# Nanobody variants against acyl carrier protein

Target, acyl carrier protein from Pseudomonadota: MKLALTDRQKQIVSNLRVKDAGKNTSTFDSLDAGEMTFAEIDEICGLINAEFMMEGVLPTFEPNEYGLELERLLDLINRPRLRT

Starting nanobody, numbered sequentially rather than by an antibody scheme: AVQLQASGGGFVQPGGSLRLSCAASGFTIILASIGWFRQAPGKEREFVSAIQPNGGKTYYADSVKGRFTISRDNSKNTVYLQMNSLRAEDTATYYCARSWLTNIDIPTWESTVDVWGQGTQVTVSS

Here is the predicted structure of the unmutated complex.
Amino acid sequence: MKLALTDRQKQIVSNLRVKDAGKNTSTFDSLDAGEMTFAEIDEICGLINAEFMMEGVLPTFEPNEYGLELERLLDLINRPRLRT
Amino acid sequence: AVQLQASGGGFVQPGGSLRLSCAASGFTIILASIGWFRQAPGKEREFVSAIQPNGGKTYYADSVKGRFTISRDNSKNTVYLQMNSLRAEDTATYYCARSWLTNIDIPTWESTVDVWGQGTQVTVSS
């Protein structure tokens, strides 16, 4: 199933891939193909969460604008699981 | 390392109260669904309660509804289970769990759990 990423969301995914430094190349390839397993979805969600923790939260523990983008991306990545 | 640490269990009289804590390390709970399960000796593990990310919707098993309250404190990276009006049948080992799936009210939510905490024992006995 093909995920309909915006240009901005594609940019965020590209940034995550670069920061991952080749550790999860097949998972990112599956994301690009729109054919992730549930385990691959878990891996991507973990990477989004790590980015959120590092860059997406204000000192008050509220999301900044990037954090809100990361949250929306995480929700989108999870959508295949909702069709059981 | 990603971990969930459950604590706060103990020995309590029927009608008493306890508060369980599930402290996360290696990830932030802000984007995660966190739930509690329990298992009594000789019984299957059963769902107790869960909370969606971002201060989201809470869910409870019918057997604990109105007596237990789940909450989160993002600044402490911790989820709490306030257990009031405790009964003997609440005696169990309580486990906390992480899922990235935000739709908690599906029958297969437990199967989406990818991190389990160690248990904390709750014993309700006169």

All structures and mutation effects are computational predictions, not measurements.

## 1. Asn54→Phe and Leu101→Arg

The starting nanobody is the first template, the design kept until a variant outperforms it. Its Asn54 (CDR2) hydrogen-bonds to target Glu71, and its Leu101 (CDR3) touches target Leu82. The predicted effect of these mutations on binding is strongly unfavorable. No reliable pose emerges, and their contributions cannot be separated.

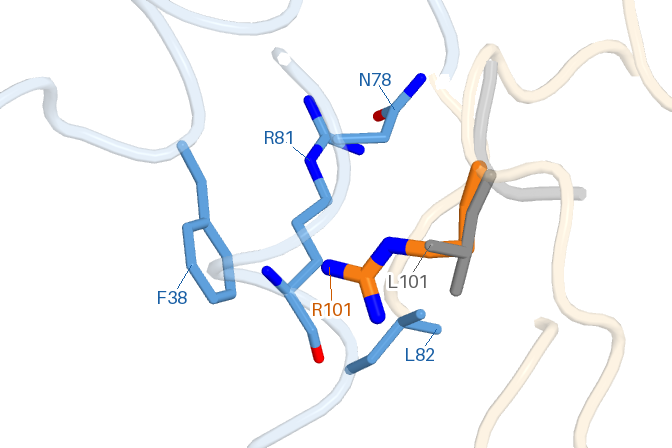
Leu101→Arg on the template's pose, with the old side chain gray, the new one orange, and target Asn78, Arg81 and Leu82 blue. The close-ups each come from a single predicted structure, whose polar contacts are dashed; the discussion ignores those that don't recur across predictions.

## 2. Asn103→Ile

Asn103 in CDR3 also rests against target Leu82. The isoleucine variant has far lower predicted affinity than the template. Although isoleucine could suit a leucine neighbor, the complex is too uncertain to explain the loss.

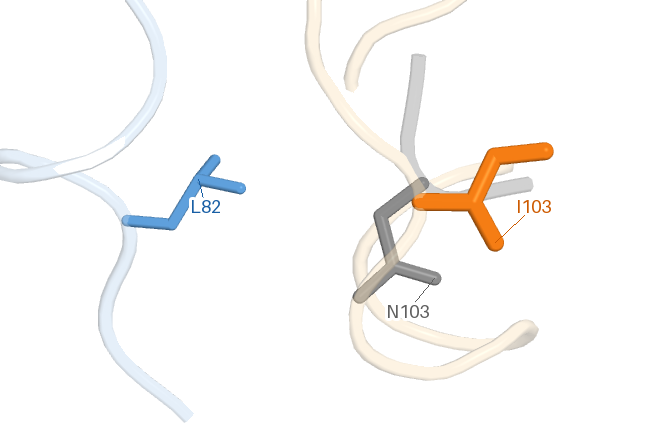
Asn103→Ile beside target Leu82.

## 3. Trp100→Glu

Trp100 in CDR3 covers target Asp42, Cys45, Gly46 and Asn49, while its backbone hydrogen-bonds to target Asn78. Once glutamate replaces it, affinity is expected to fall sharply. No dependable pose results. Exchanging a broad ring for a negative charge near target Asp42 plausibly costs packing and adds repulsion.

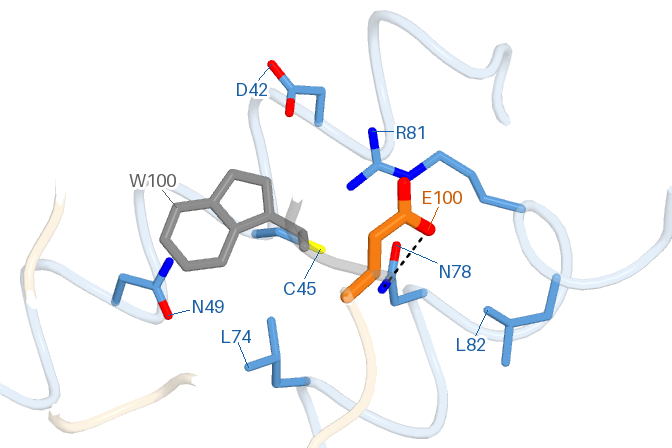
Trp100→Glu with target Asp42, Cys45, Asn49 and Asn78.

## 4. Ile30→Leu

Ile30 in CDR1 contacts target Phe52. Mutation to leucine is predicted to favor binding, and this variant becomes the template. Leu30 reaches target Phe61 as well as Phe52, suggesting that branching farther from the backbone fits this aromatic patch better.

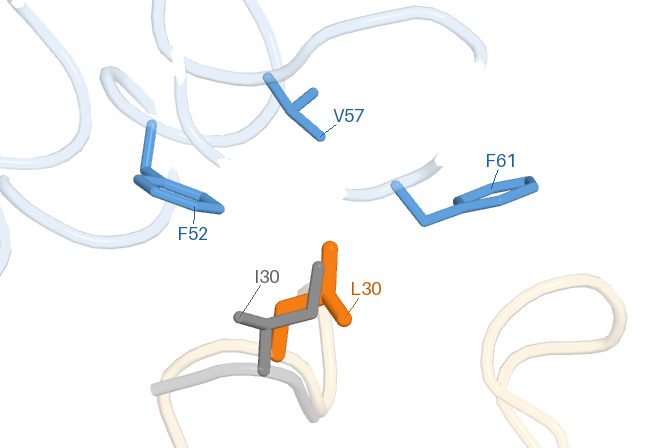
Ile30→Leu with target Phe52, Val57 and Phe61.

## 5. Asp114→Tyr

Asp114 in CDR3 lies against target Asp42, bringing two negative charges together. With tyrosine, modelled affinity is far below the template's. Removing a like charge might seem helpful, and without a reliable pose the result remains unexplained.

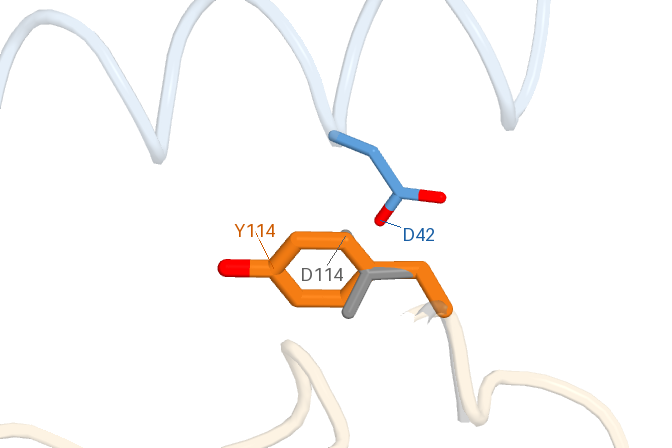
Asp114→Tyr on the template's pose, near target Asp42.

## 6. Leu101→Thr

Leu101 makes a nonpolar contact with target Leu82. Once threonine is in place, predicted affinity drops steeply. The binder cannot be placed with confidence; a shorter, more polar side chain may fail to maintain that contact.

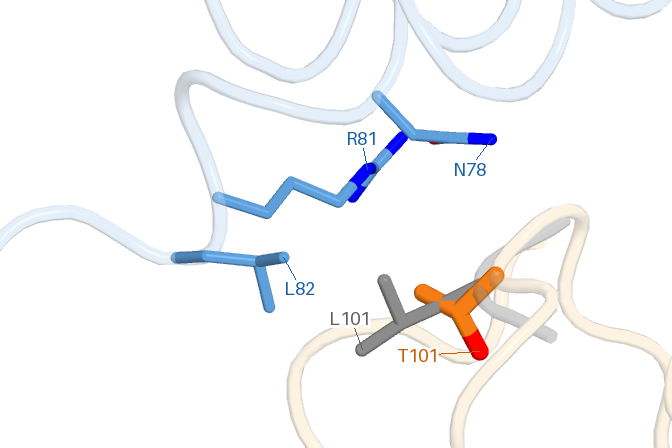
Leu101→Thr on the template's pose, near target Asn78, Arg81 and Leu82.

## 7. Asn54→Phe and Leu101→Asn

This trial replaces the binder's hydrogen-bond partner for target Glu71 and its leucine against target Leu82. The computed effect on binding is highly unfavorable. No trustworthy pose is available, and either change in polarity could be responsible.

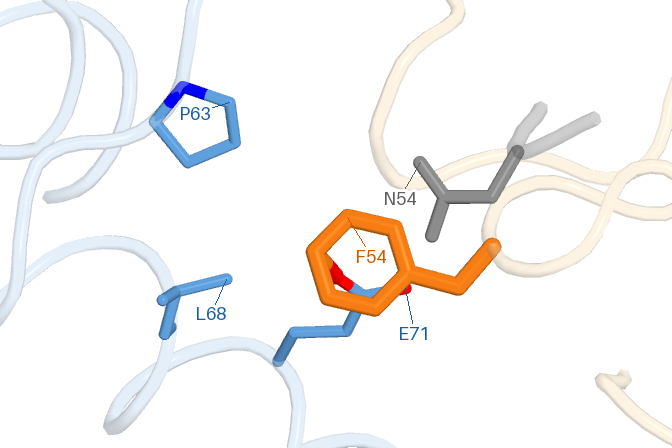
Asn54→Phe with target Pro63, Leu68 and Glu71.

## 8. Trp100→Met

In this template, Trp100 spans target Asp42, Cys45, Gly46 and Asn49 and hydrogen-bonds to the Asp42 backbone. The methionine variant is predicted to bind much more weakly. The pose shifts, and Met100 meets target Arg81 and Leu82 while keeping its backbone bond to target Asn78. A flexible chain may anchor the loop less well than an aromatic ring.

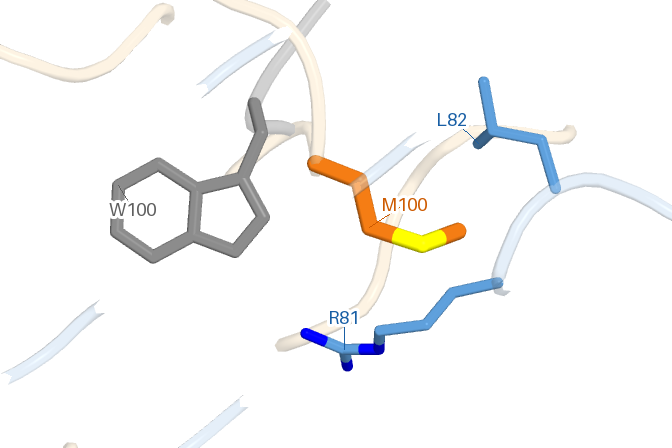
Trp100→Met near target Arg81 and Leu82, with the template laid onto the new pose.

## 9. Thr112→Asn

Thr112 in CDR3 touches target Arg81. Once asparagine is present, expected affinity is about unchanged, so the template keeps threonine. Asn112 retains the contact and adds a hydrogen bond to it, while binder Leu101 gains contact with target Asn78. The new bond may merely replace one made with water.

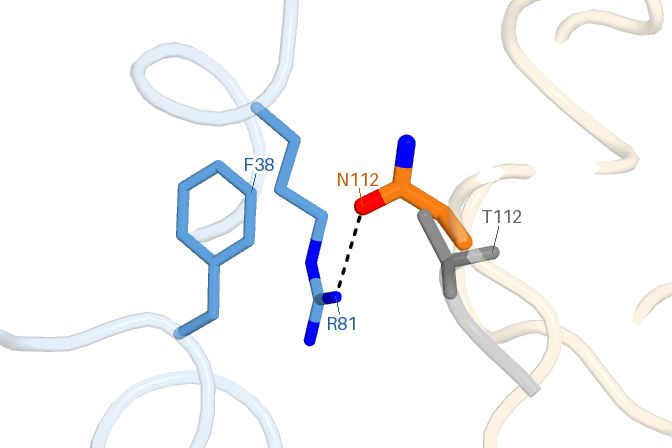
Thr112→Asn with target Phe38 and Arg81.

## 10. Leu101→Val

This mutation shortens the side chain facing target Leu82 but keeps it nonpolar. Its predicted effect on binding is strongly unfavorable. The pose is unresolved, but the result suggests that leucine's reach or shape matters beyond hydrophobicity alone.

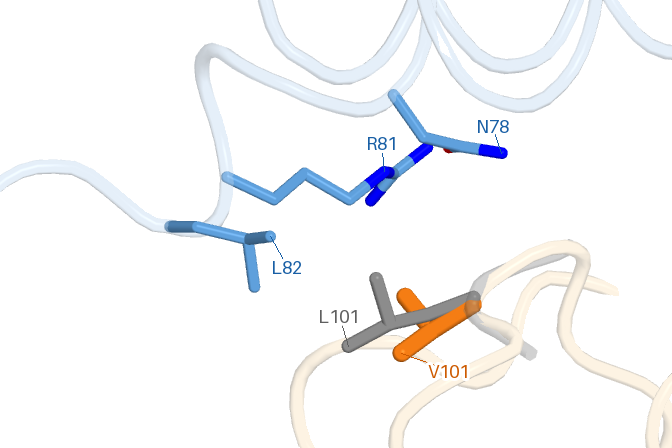
Leu101→Val on the template's pose, near target Asn78, Arg81 and Leu82.

## 11. Leu30→Trp and Leu31→His

In CDR1, Leu30 contacts target Phe52 and Phe61, and Leu31 contacts target Phe52, Glu71 and Leu74. Computed affinity for the double variant is far lower than for the template. No reliable complex is obtained. Either ring could crowd a surface that accommodates leucine.

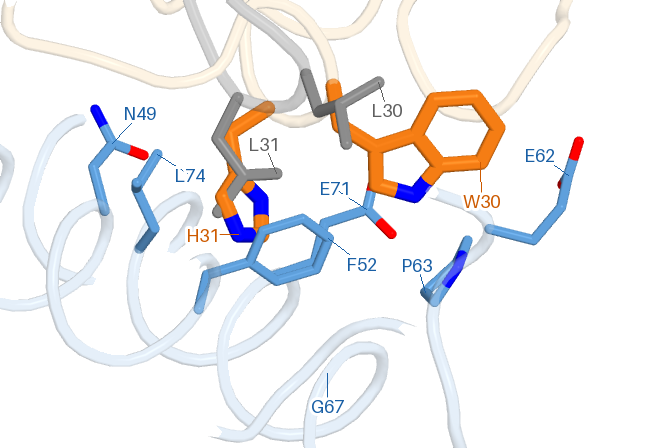
Leu30→Trp and Leu31→His with target Phe52, Pro63, Glu71 and Leu74.

## 12. Asn54→Arg and Trp100→Phe

Asn54 hydrogen-bonds to target Glu71, and Trp100 lies along the target helix from Asp42 to Asn49. Once both mutations are made, predicted affinity rises, and the pair enters the template. Arg54 forms a salt bridge with target Glu71. Phe100 keeps the backbone bond to target Asn78 and now touches that residue and target Arg81 and Leu82. Charge pairing and a compact ring may both help, but neither is tested alone.

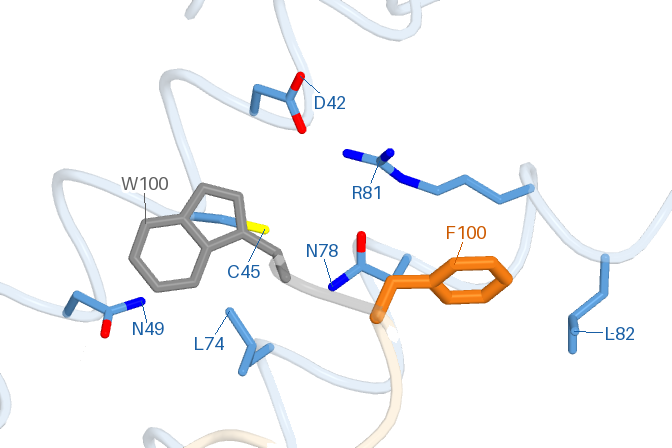
Trp100→Phe with target Cys45, Asn49, Asn78, Arg81 and Leu82.

## 13. Thr102→Gly

Thr102 in CDR3 sits against target Glu71 and Asp75 and hydrogen-bonds to both. Glycine is predicted to be very unfavorable for binding. Gly102 holds no stable contact, so removing the side chain probably leaves a gap and may loosen the loop.

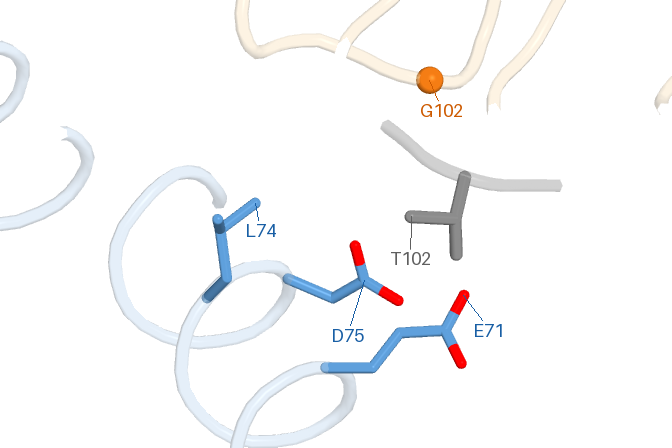
Thr102→Gly with target Glu71, Leu74 and Asp75.

## 14. Thr28→Asn and Leu101→Arg

Thr28 in CDR1 touches target Met53 and bonds through its backbone to target Asn49; Leu101 now contacts target Asp75 and Leu82. The variant's modelled affinity is much lower than the template's. Arg101 forms salt bridges with target Glu71 and Asp75, but the pose shifts, Asn28 disengages, and binder Leu30 loses target Phe52 and Phe61. The new charge pairs apparently cannot offset the lost packing.

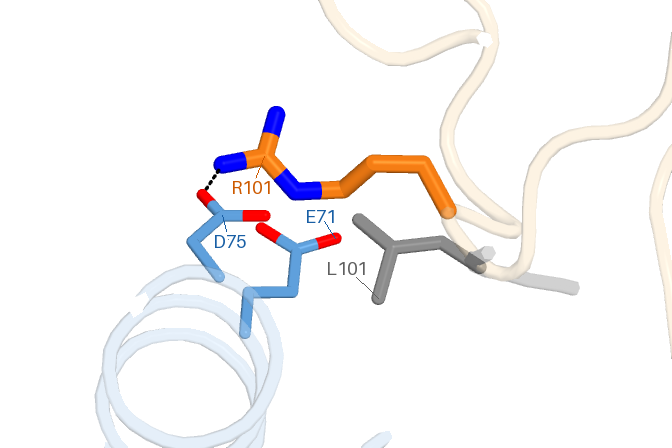
Leu101→Arg near target Glu71 and Asp75, with the template laid onto the new pose.

## 15. Thr102→Ile

Isoleucine keeps the branching of Thr102 but lacks its hydroxyl for bonding to target Glu71 and Asp75. Once it is introduced, expected affinity is higher, and the mutation joins the template. Ile102 nestles against target Glu71 and Leu74. Binder Leu31 gains target Ile48, binder Arg54 adds packing against target Glu71, and binder Asn103 hydrogen-bonds to target Asp75. Nonpolar bulk seems more useful here than threonine's hydrogen bonds.

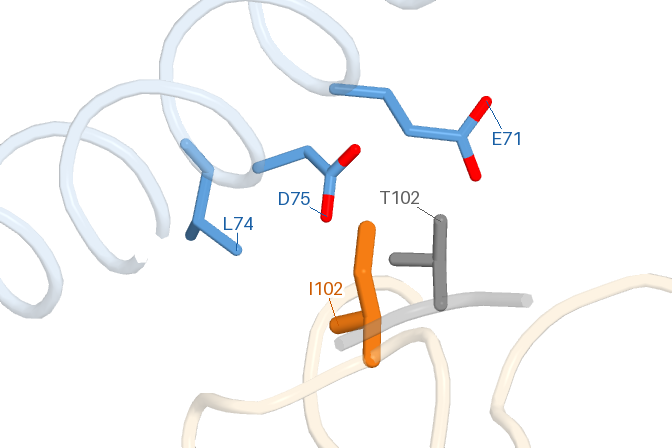
Thr102→Ile with target Glu71, Leu74 and Asp75.

## 16. Leu30→Asp and Asp114→Lys

Leu30 now contacts target Phe52, Val57 and Phe61, while Asp114 remains beside target Asp42. Together the mutations have a strongly unfavorable predicted effect on binding. The pose is uncertain. Lysine could pair with target Asp42, but burying aspartate in a hydrophobic patch may outweigh that, and the lysine may itself be harmful.

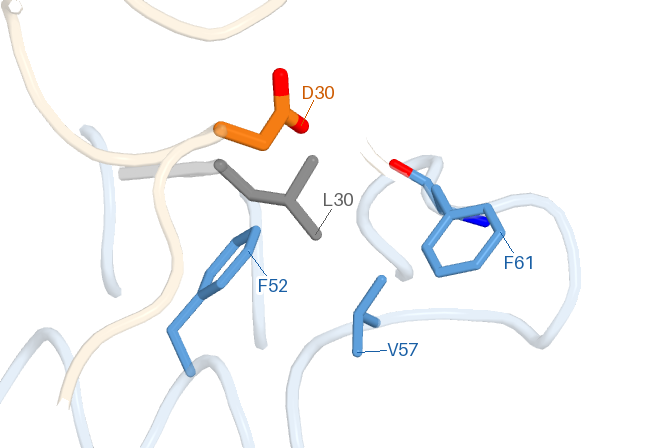
Leu30→Asp on the template's pose, near target Phe52, Val57 and Phe61.

## 17. Leu31→Trp

Leu31 sits among target Ile48, Phe52, Glu71 and Leu74, with its backbone bonded to target Asn49. The tryptophan variant falls far below the template in predicted affinity. No credible pose is found, plausibly because the indole is too large for this enclosed site.

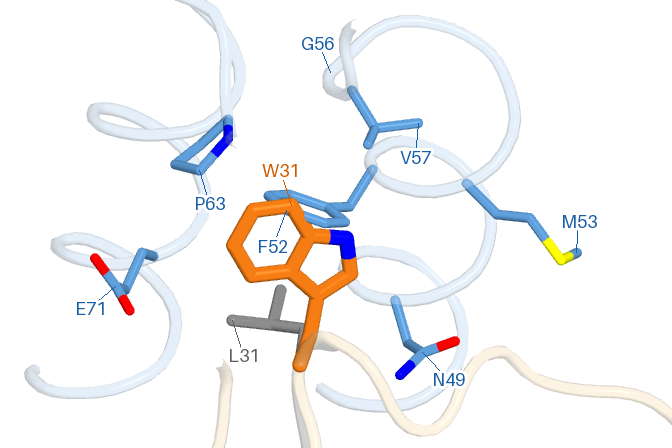
Leu31→Trp on the template's pose, near target Asn49, Phe52 and Glu71.

## 18. Ala32→Ser and Phe100→Asn

Ala32 in CDR1 grazes target Asn49, and Phe100 in this template covers target Cys45, Gly46 and Asn49. Once both become polar, computed affinity decreases greatly. Ser32 makes no lasting contact, and Asn100 only brushes target Asn78, Arg81 and Leu82. Binder Leu31 also loses its backbone bond to target Asn49. Loss of the ring is a likely cause, although serine may contribute.

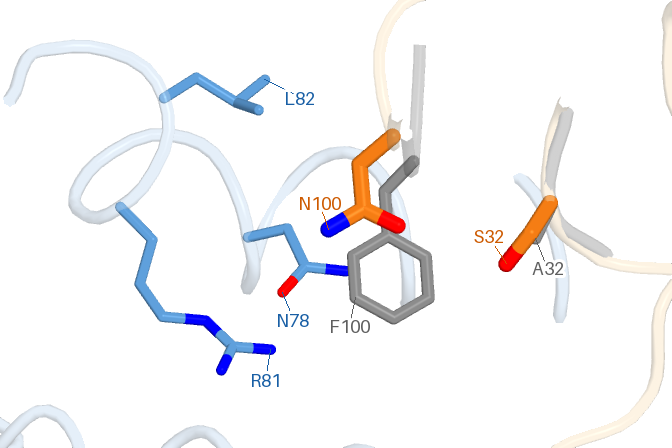
Ala32→Ser and Phe100→Asn, with target Asn78, Arg81 and Leu82 and the template laid onto the new pose.

## 19. Ile102→Arg and Asn103→Ile

Ile102 contacts target Glu71 and Leu74, and Asn103 hydrogen-bonds to target Asp75. The combined effect is predicted to be highly unfavorable for binding. Arg102 forms salt bridges with target Glu71 and Asp75, but Ile103 has no steady partner, and binder Leu30 and Leu31 lose target Val57 and Ile48, respectively. These losses probably outweigh the charge pairs, and either mutation could be responsible.

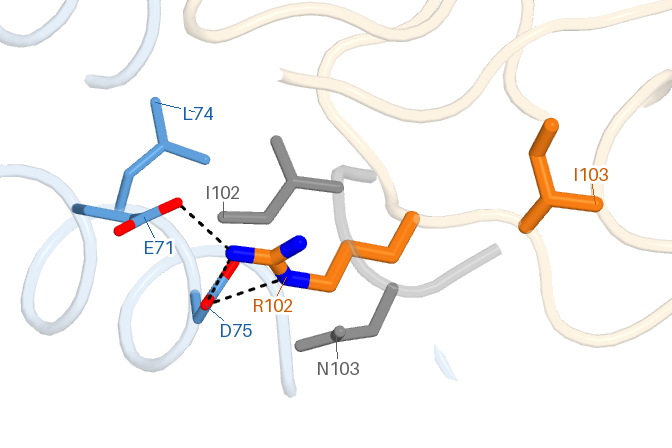
Ile102→Arg and Asn103→Ile with target Glu71, Leu74 and Asp75.

## Final design and target preferences

The best design is the trial 15 variant, which carries Ile30→Leu, Asn54→Arg, Trp100→Phe and Thr102→Ile. It has a confidently modelled interface and is predicted to bind far better than the starting nanobody.

Final sequence: AVQLQASGGGFVQPGGSLRLSCAASGFTILLASIGWFRQAPGKEREFVSAIQPRGGKTYYADSVKGRFTISRDNSKNTVYLQMNSLRAEDTATYYCARSFLINIDIPTWESTVDVWGQGTQVTVSS

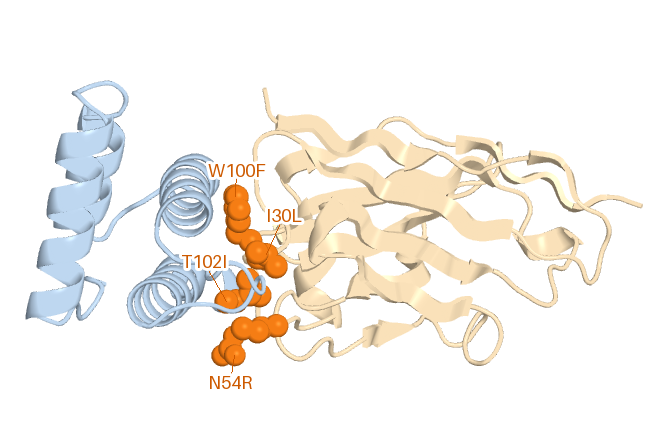
The final complex, with the target pale blue, the binder pale orange and the mutated side chains as orange spheres.

The predictions favor a binder with closely fitted nonpolar side chains. In CDR1, Leu30 covers target Phe52, Val57 and Phe61, and Leu31 fits among target Ile48, Phe52 and Leu74. In CDR3, they favor an aromatic residue at 100 over target Cys45, Gly46 and Asn49, leucine at 101 against target Leu82, and isoleucine at 102 against target Leu74.

The favored design surrounds this packing with polar contacts. Binder Arg54 pairs with target Glu71, binder Asn103 bonds to target Asp75, and the binder backbone bonds to target Asn49 and Asn78.

The predictions disfavor variants with bulky rings at binder positions 30 or 31, charge at 30, no ring at 100, a replacement for Leu101, glycine at 102, isoleucine at 103, or tyrosine or lysine at 114, although several of these are tested only in pairs. Extra salt bridges to target Glu71 and Asp75 are not expected to help when they come at the expense of hydrophobic packing.